Nanobody design against a DUF2017 domain-containing protein from Kutzneria

Target, the Kutzneria DUF2017 domain-containing protein: MIKWHRDDGVVVGTLEPERVAWLRSRLAEFHALLDWRLSQYTTDYPLGEVLGIALPTEPTDHPPLQAVLRMHVPDSEPAEVRLWWEPELIGGLRAAVADAWRNLPTEGGVVRLADDPQRLRAWTRVLLSLRIAYLATWVPEALSAPLPEDAPADQRRRYDRACWLRAVVDTLGEFTGLGASRG

Starting nanobody: QVQLQESGGGLVQPGGSLRLSCAASGDILEMFRAGWYRQAPGHQRELVAVKFLIFGTDYTESVKGRFTISRDNARKMVYLQMNSLKPEDTAVYYCNAYVVITRGGREVLEDYWGQGTQVTVSS

Computed backbone of the complex, before any changes:
């Protein structure tokens, strides 16, 4: 079990170094994915240059992006409404992913996070979004149901990484609502 | 200093094939996103293909089934195999990479572009 403790304004956890390295690489690539989507937005639409708001010209058909967007905006919303909200969602997530990436060590497994509930909740949102993007890419059937225990070994290994991301989130949950000062 | 250098462009007849190569040089730790873009005279640069390390591949609709992006991560190479070429594919093709490098002892994420290679498909 992953354990976190407070140390003078910091939440500190010792994770497996290999898992931290894996996570750091995945966050950098997730940042690259979100950055790529933002680059597709344009003001080339009626009143766009006057408003100065860059929007997507069409919904993404890239599975990891589709899954992440559905996580944040209900499918019950019309497609046009979802396109209007997407830039703020993707932009905000990209910024949070970059921050999370900078918080991870380049070597070892010691992770140090500011003891700030808002920043800790942003961290959990980043990890959950990454988990969804990862599953959508490699184990899409696990988005709606747990992977069967008899699934192929390769799928099981990938699913275990997604489960590990969820475990990190669950263990941080004890700190996201506290907000109290520590000494 | 990081540089991207394209090669393999040229003149080809409609229906022909070309393979573009892009060599990334410099102290690149990892290439997380690689892509090909193109720009015809009087047009904006547009995406052709993008390939992530683990988040898959995407193509603009007009090239699906005809073009294939690939990469060799160990050699920091990016390729674009272009089959069934059409006059509409005539453009300067640019390599793009999103990479991690070391600058001043710290790791940073940066976006790089090549200088471009001309592809001309003439009837």

The site is mostly helical and centres on target Arg24 through Trp36. The binder's CDR1 lies against this stretch, CDR2 gathers around target Glu29, Leu33 and Trp36, and CDR3 reaches target Arg24, His31 and Trp101. Numbering is sequential along each chain, not by an antibody scheme. Nothing here is measured; all structures and outcomes are computed predictions.

Round 1. Binder Phe55 to Met with Asp58 to His comes out about level with the start in the prediction. Met55 keeps the backbone hydrogen bonds to target Glu29 and His62 but gives up packing against Leu33, Pro64 and Ala133. His58 replaces a like-charge approach to target Asp61 with a hydrogen bond. Gains and losses may cancel, and the start remains the running best.

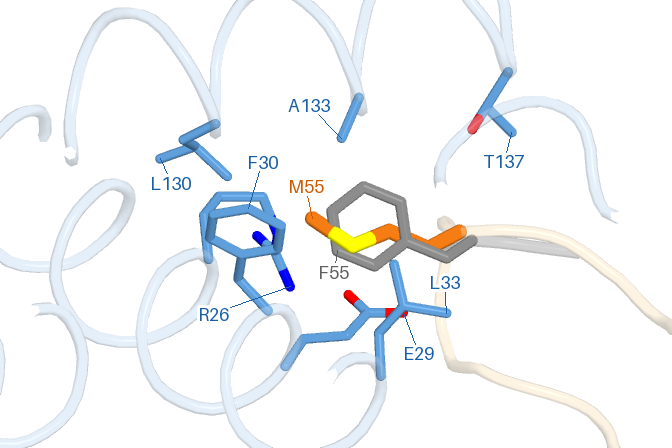
Binder Phe55 (gray) to Met (orange), with target residues including Glu29, Phe30 and Leu33 in blue. In every panel, a dashed line is a polar contact in that particular model; only those that persist from model to model count as bonds in the text.

Round 2. Binder Phe55 to Ser comes out far behind, with no reliably placed complex. The phenyl ring rests among target Phe30, Leu33, Pro64 and Ala133, and a small polar side chain probably leaves this hydrophobic pocket unfilled.

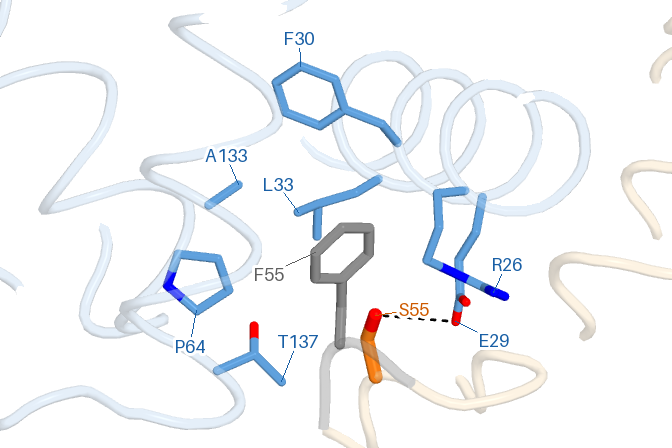
Binder Phe55 to Ser, near target Phe30, Leu33, Pro64 and Ala133.

Round 3. Binder Leu109 to Lys falls far behind in the prediction, and the nanobody's placement becomes uncertain. This CDR3 leucine sits against target Ala28, His31 and Trp101, a largely nonpolar patch where burying a charge is likely costly.

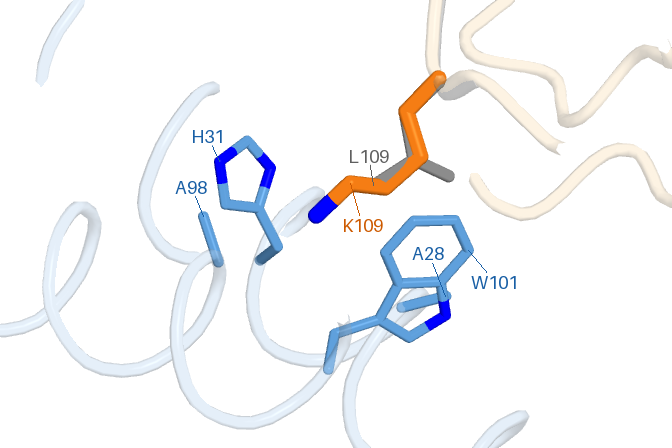
Binder Leu109 to Lys, beside target Ala28, His31 and Trp101.

Round 4. With binder Phe55 to Tyr and Asp58 to Tyr, the design comes out far behind. Tyr55 keeps the pocket contacts and Tyr58 hydrogen-bonds to target His62, but binder residues 53 to 55 all lose their backbone bonds to target Glu29. Extra bulk at either position may displace CDR2.

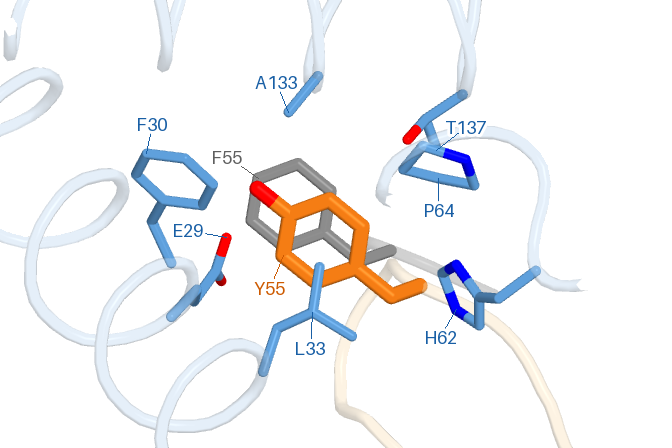
Binder Phe55 to Tyr, among target Glu29, Phe30, His62 and Thr137.

Round 5. Binder Phe55 to Trp comes out behind in the prediction. The larger ring adds contacts with target Tyr134 and Thr137, yet binder Leu53 loses its backbone bond to target Glu29, and binder Ile54 leaves target Arg26. The pocket seems to suit a hydrophobic side chain only up to a size that leaves the loop undisturbed.

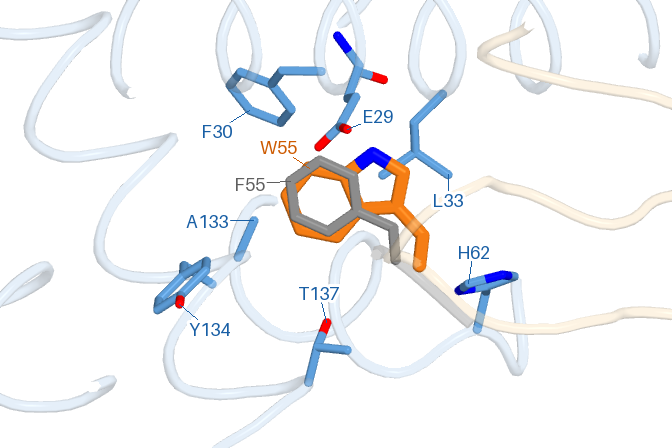
Binder Phe55 to Trp, with target Glu29, Phe30, Tyr134 and Thr137.

Round 6. Binder Phe52 to Tyr plus Val108 to Ala lands far behind, without a dependable binding geometry. Phe52 in CDR2 lies against target Glu29, Leu33 and Trp36, whereas Val108 only grazes target Trp101. A poorly accommodated hydroxyl at 52 is a plausible cause, though the substitutions are not tested separately.

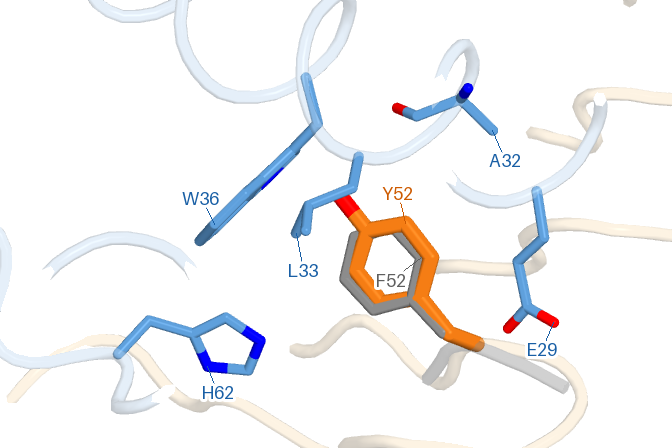
Binder Phe52 to Tyr, laid onto the earlier pose near target Glu29, Leu33 and Trp36.

Round 7. The prediction puts binder Arg33 to Ile with Gly56 to Tyr far behind, and yields no convincing complex. Isoleucine cannot reproduce the arginine's salt bridge to target Asp35 or its hydrogen bond to the target Ala32 backbone. Gly56 just brushes target His62 and Thr137, where a tyrosine might crowd the loop. Either change could be responsible.

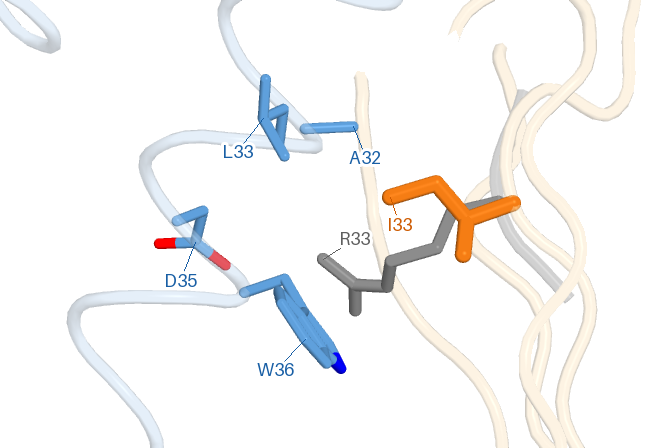
Binder Arg33 to Ile, facing target Ala32, Asp35 and Trp36.

Round 8. Binder Phe32 to Tyr with Phe55 to Met comes out ahead in the prediction. Tyr32 in CDR1 retains the ring's contacts with target Ser25, Ala28 and Glu29 and adds a hydrogen bond to Ser25. Met55 again keeps its backbone bonds while touching less of the pocket. The new bond may explain the gain, but neither substitution is tried alone. Both are carried into the new running best.

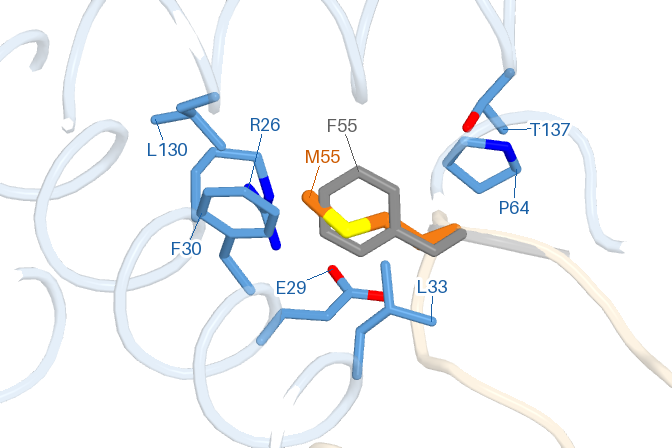
Binder Phe55 to Met, among target Glu29, Phe30, Leu33 and Pro64.

Round 9. Binder Arg33 to Trp and Leu53 to Pro together come out far behind the running best, with no trustworthy placement. Tryptophan cannot form the salt bridge to target Asp35. Proline lacks the amide hydrogen with which Leu53 presumably makes its backbone bond to target Glu29.

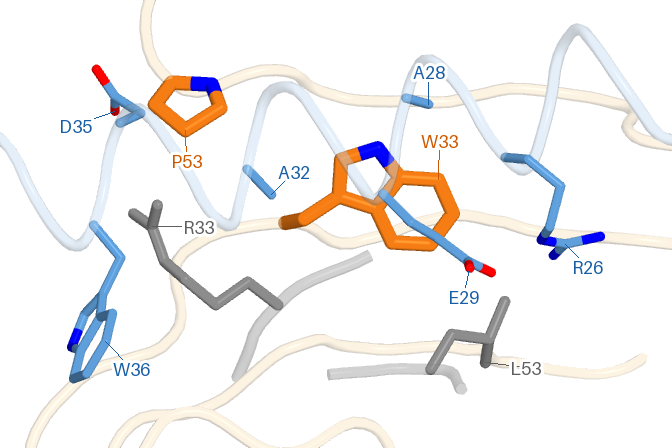
Binder Arg33 to Trp and Leu53 to Pro, near target Glu29, Asp35 and Trp36.

Round 10. Binder Tyr32 to Arg with Leu53 to Pro finishes roughly level in the prediction and is not kept. Arg32 hydrogen-bonds to the target Ser25 backbone but approaches the like charge of target Arg26. Pro53 trades the backbone bond to target Glu29 for packing. Since proline is tolerated here, replacing binder Arg33 looks the likelier problem in round 9.

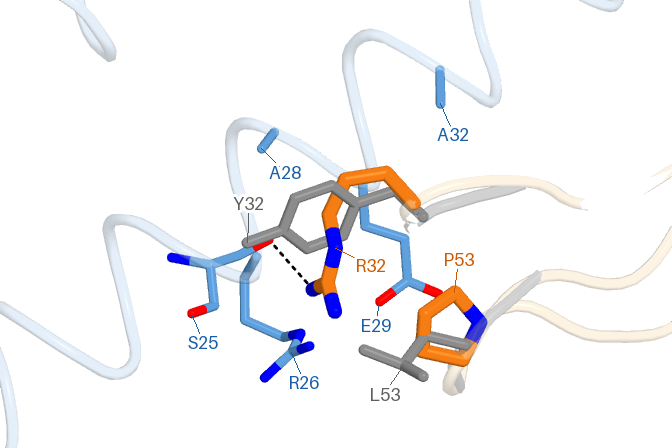
Binder Tyr32 to Arg and Leu53 to Pro, beside target Ser25, Arg26 and Glu29.

Round 11. Pairing binder Leu53 to Val with Tyr98 to Arg leaves the design far behind. Val53 keeps the backbone bond to target Glu29, while Arg98 in CDR3 still hydrogen-bonds to target His31 and gains a salt bridge to Asp35. Elsewhere, some packing against target His62 and Thr106 is lost. These contacts do not explain so large a drop.

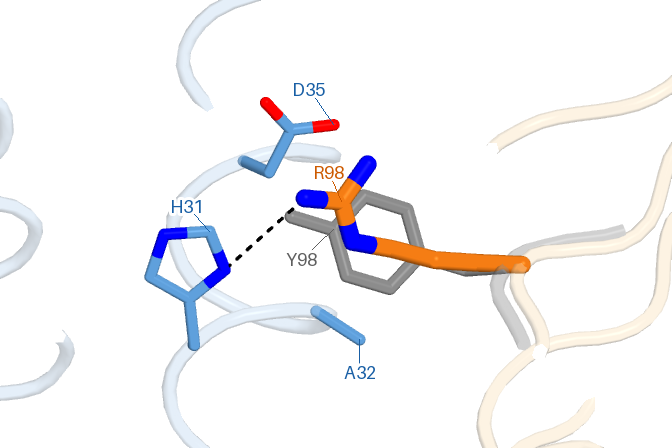
Binder Tyr98 to Arg, facing target His31, Ala32 and Asp35.

Round 12. Binder Ile54 to Thr comes out ahead in the prediction and joins the running best. Isoleucine offers only a nonpolar side chain to target Arg26, Tyr134 and Trp138. Threonine gives up the Tyr134 contact and the backbone bond to Trp138, but adds hydrogen bonds to target Arg26 and Glu29 while still touching Trp138. A hydroxyl beside a methyl group appears to suit this partly charged, partly aromatic spot.

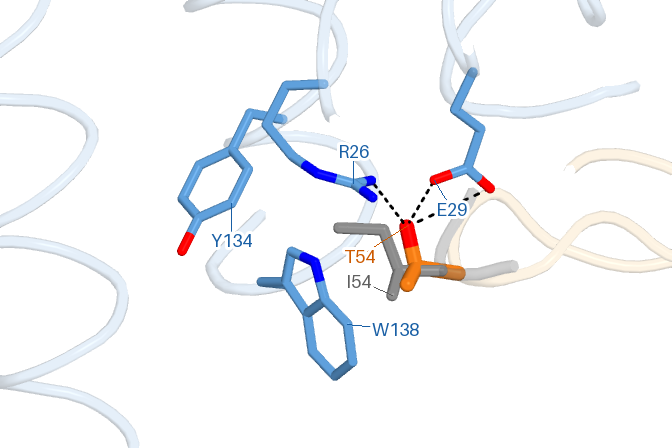
Binder Ile54 to Thr, with target Arg26, Glu29, Tyr134 and Trp138.

Round 13. Binder Tyr32 to Ser with Phe52 to Tyr drops far behind. Ser32 loses the hydrogen bond to target Ser25 and scarcely reaches the helix, although binder Glu30 picks up a bond to that serine. Tyr52 loses the phenylalanine's contacts with target Trp36 and His62. Poorer packing at both positions may contribute.

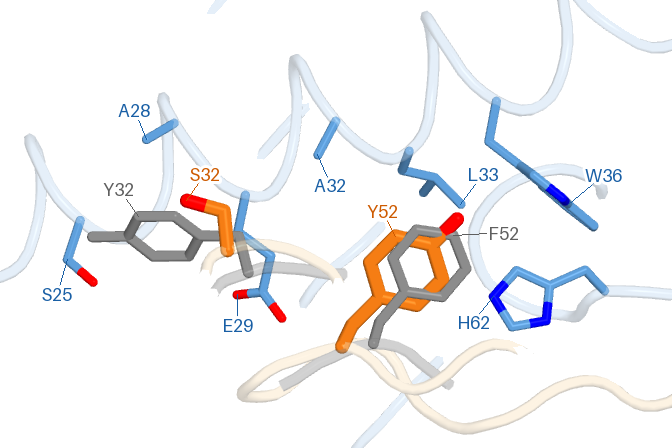
Binder Phe52 to Tyr and Tyr32 to Ser, near target Ser25, Glu29, Leu33 and Trp36.

Round 14. For binder Phe52 to Thr with Thr54 to Trp, the prediction comes out far behind and gives no clear docking. Threonine is probably too small to cover target Ala32, Leu33, Trp36 and His62 as Phe52 does. Trp54 also replaces the hydroxyl serving target Arg26 and Glu29 with a bulky ring.

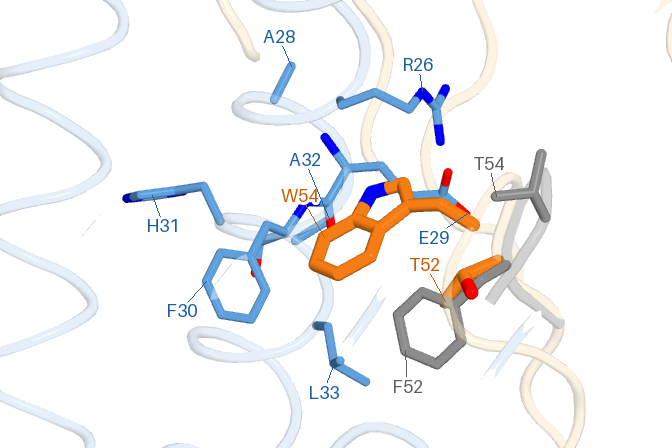
Binder Thr54 to Trp and Phe52 to Thr, laid onto the earlier pose by target Arg26, Glu29 and Leu33.

Round 15. Binder Leu53 to Phe plus Thr54 to Ser comes out behind. Phe53 keeps the backbone bond to target Glu29, and Ser54 bonds to target Glu29 and Trp138 but no longer to Arg26. Threonine's methyl may help orient its hydroxyl, although the larger residue at 53 could also matter.

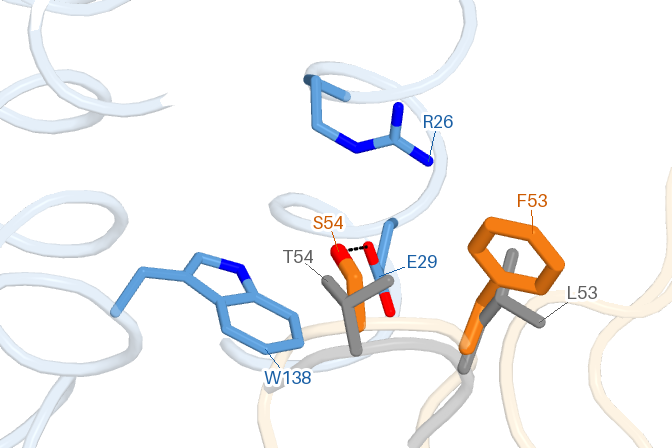
Binder Thr54 to Ser and Leu53 to Phe, beside target Arg26, Glu29 and Trp138.

Round 16. Binder Phe52 to Asp with Val108 to Tyr ends far behind in the prediction, with the complex poorly defined. Aspartate would put a charge against target Leu33 and Trp36, near the acidic Glu29, which is probably unfavorable. Tyr108 adds bulk near target Trp101, and its share is unknown.

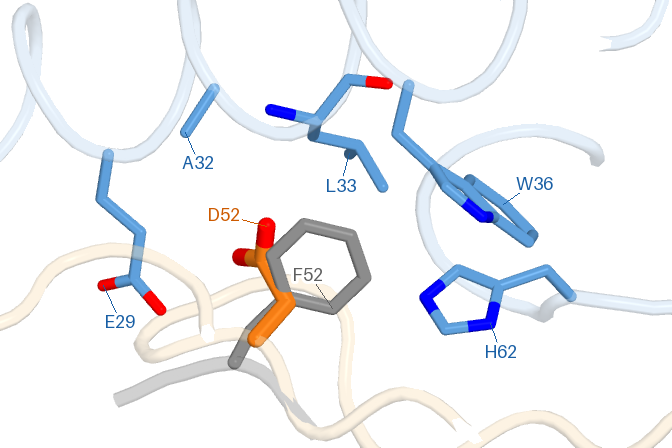
Binder Phe52 to Asp, laid onto the earlier pose among target Glu29, Leu33 and Trp36.

The overall best is the round 12 design, which carries Phe32 to Tyr, Ile54 to Thr and Phe55 to Met. It comes out far ahead of the start in the prediction, with a confidently modelled interface.

Final nanobody: QVQLQESGGGLVQPGGSLRLSCAASGDILEMYRAGWYRQAPGHQRELVAVKFLTMGTDYTESVKGRFTISRDNARKMVYLQMNSLKPEDTAVYYCNAYVVITRGGREVLEDYWGQGTQVTVSS

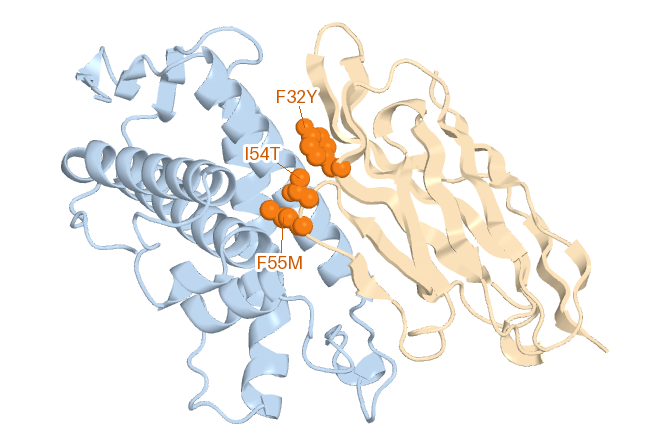
The whole final complex, with the target pale blue, the binder pale orange and the substituted side chains as orange spheres.

Against this target, the predictions favor a CDR2 whose backbone at 53 to 55 hydrogen-bonds to target Glu29. Around that anchor, they prefer binder Phe52 against target Leu33 and Trp36, a small hydroxyl-bearing Thr54 between target Arg26 and Glu29, and a hydrophobic Met or Phe at 55 beside target Phe30. In CDR1, they favor a side chain at 32 long enough to pack on the helix and bond to target Ser25, as Tyr does, together with binder Arg33 paired to target Asp35. In CDR3, the best design keeps Tyr98 at target His31, Leu109 against target Trp101, and Glu107, never varied, paired with target Arg24.

The predictions disfavor a small polar or oversized residue at binder 55 and a lysine at 109. Every variant replacing binder Arg33, Phe52 or Tyr98 also falls far behind, though always alongside a second substitution. Extra contacts alone do not assure stronger predicted binding, especially when they cost backbone bonds to target Glu29.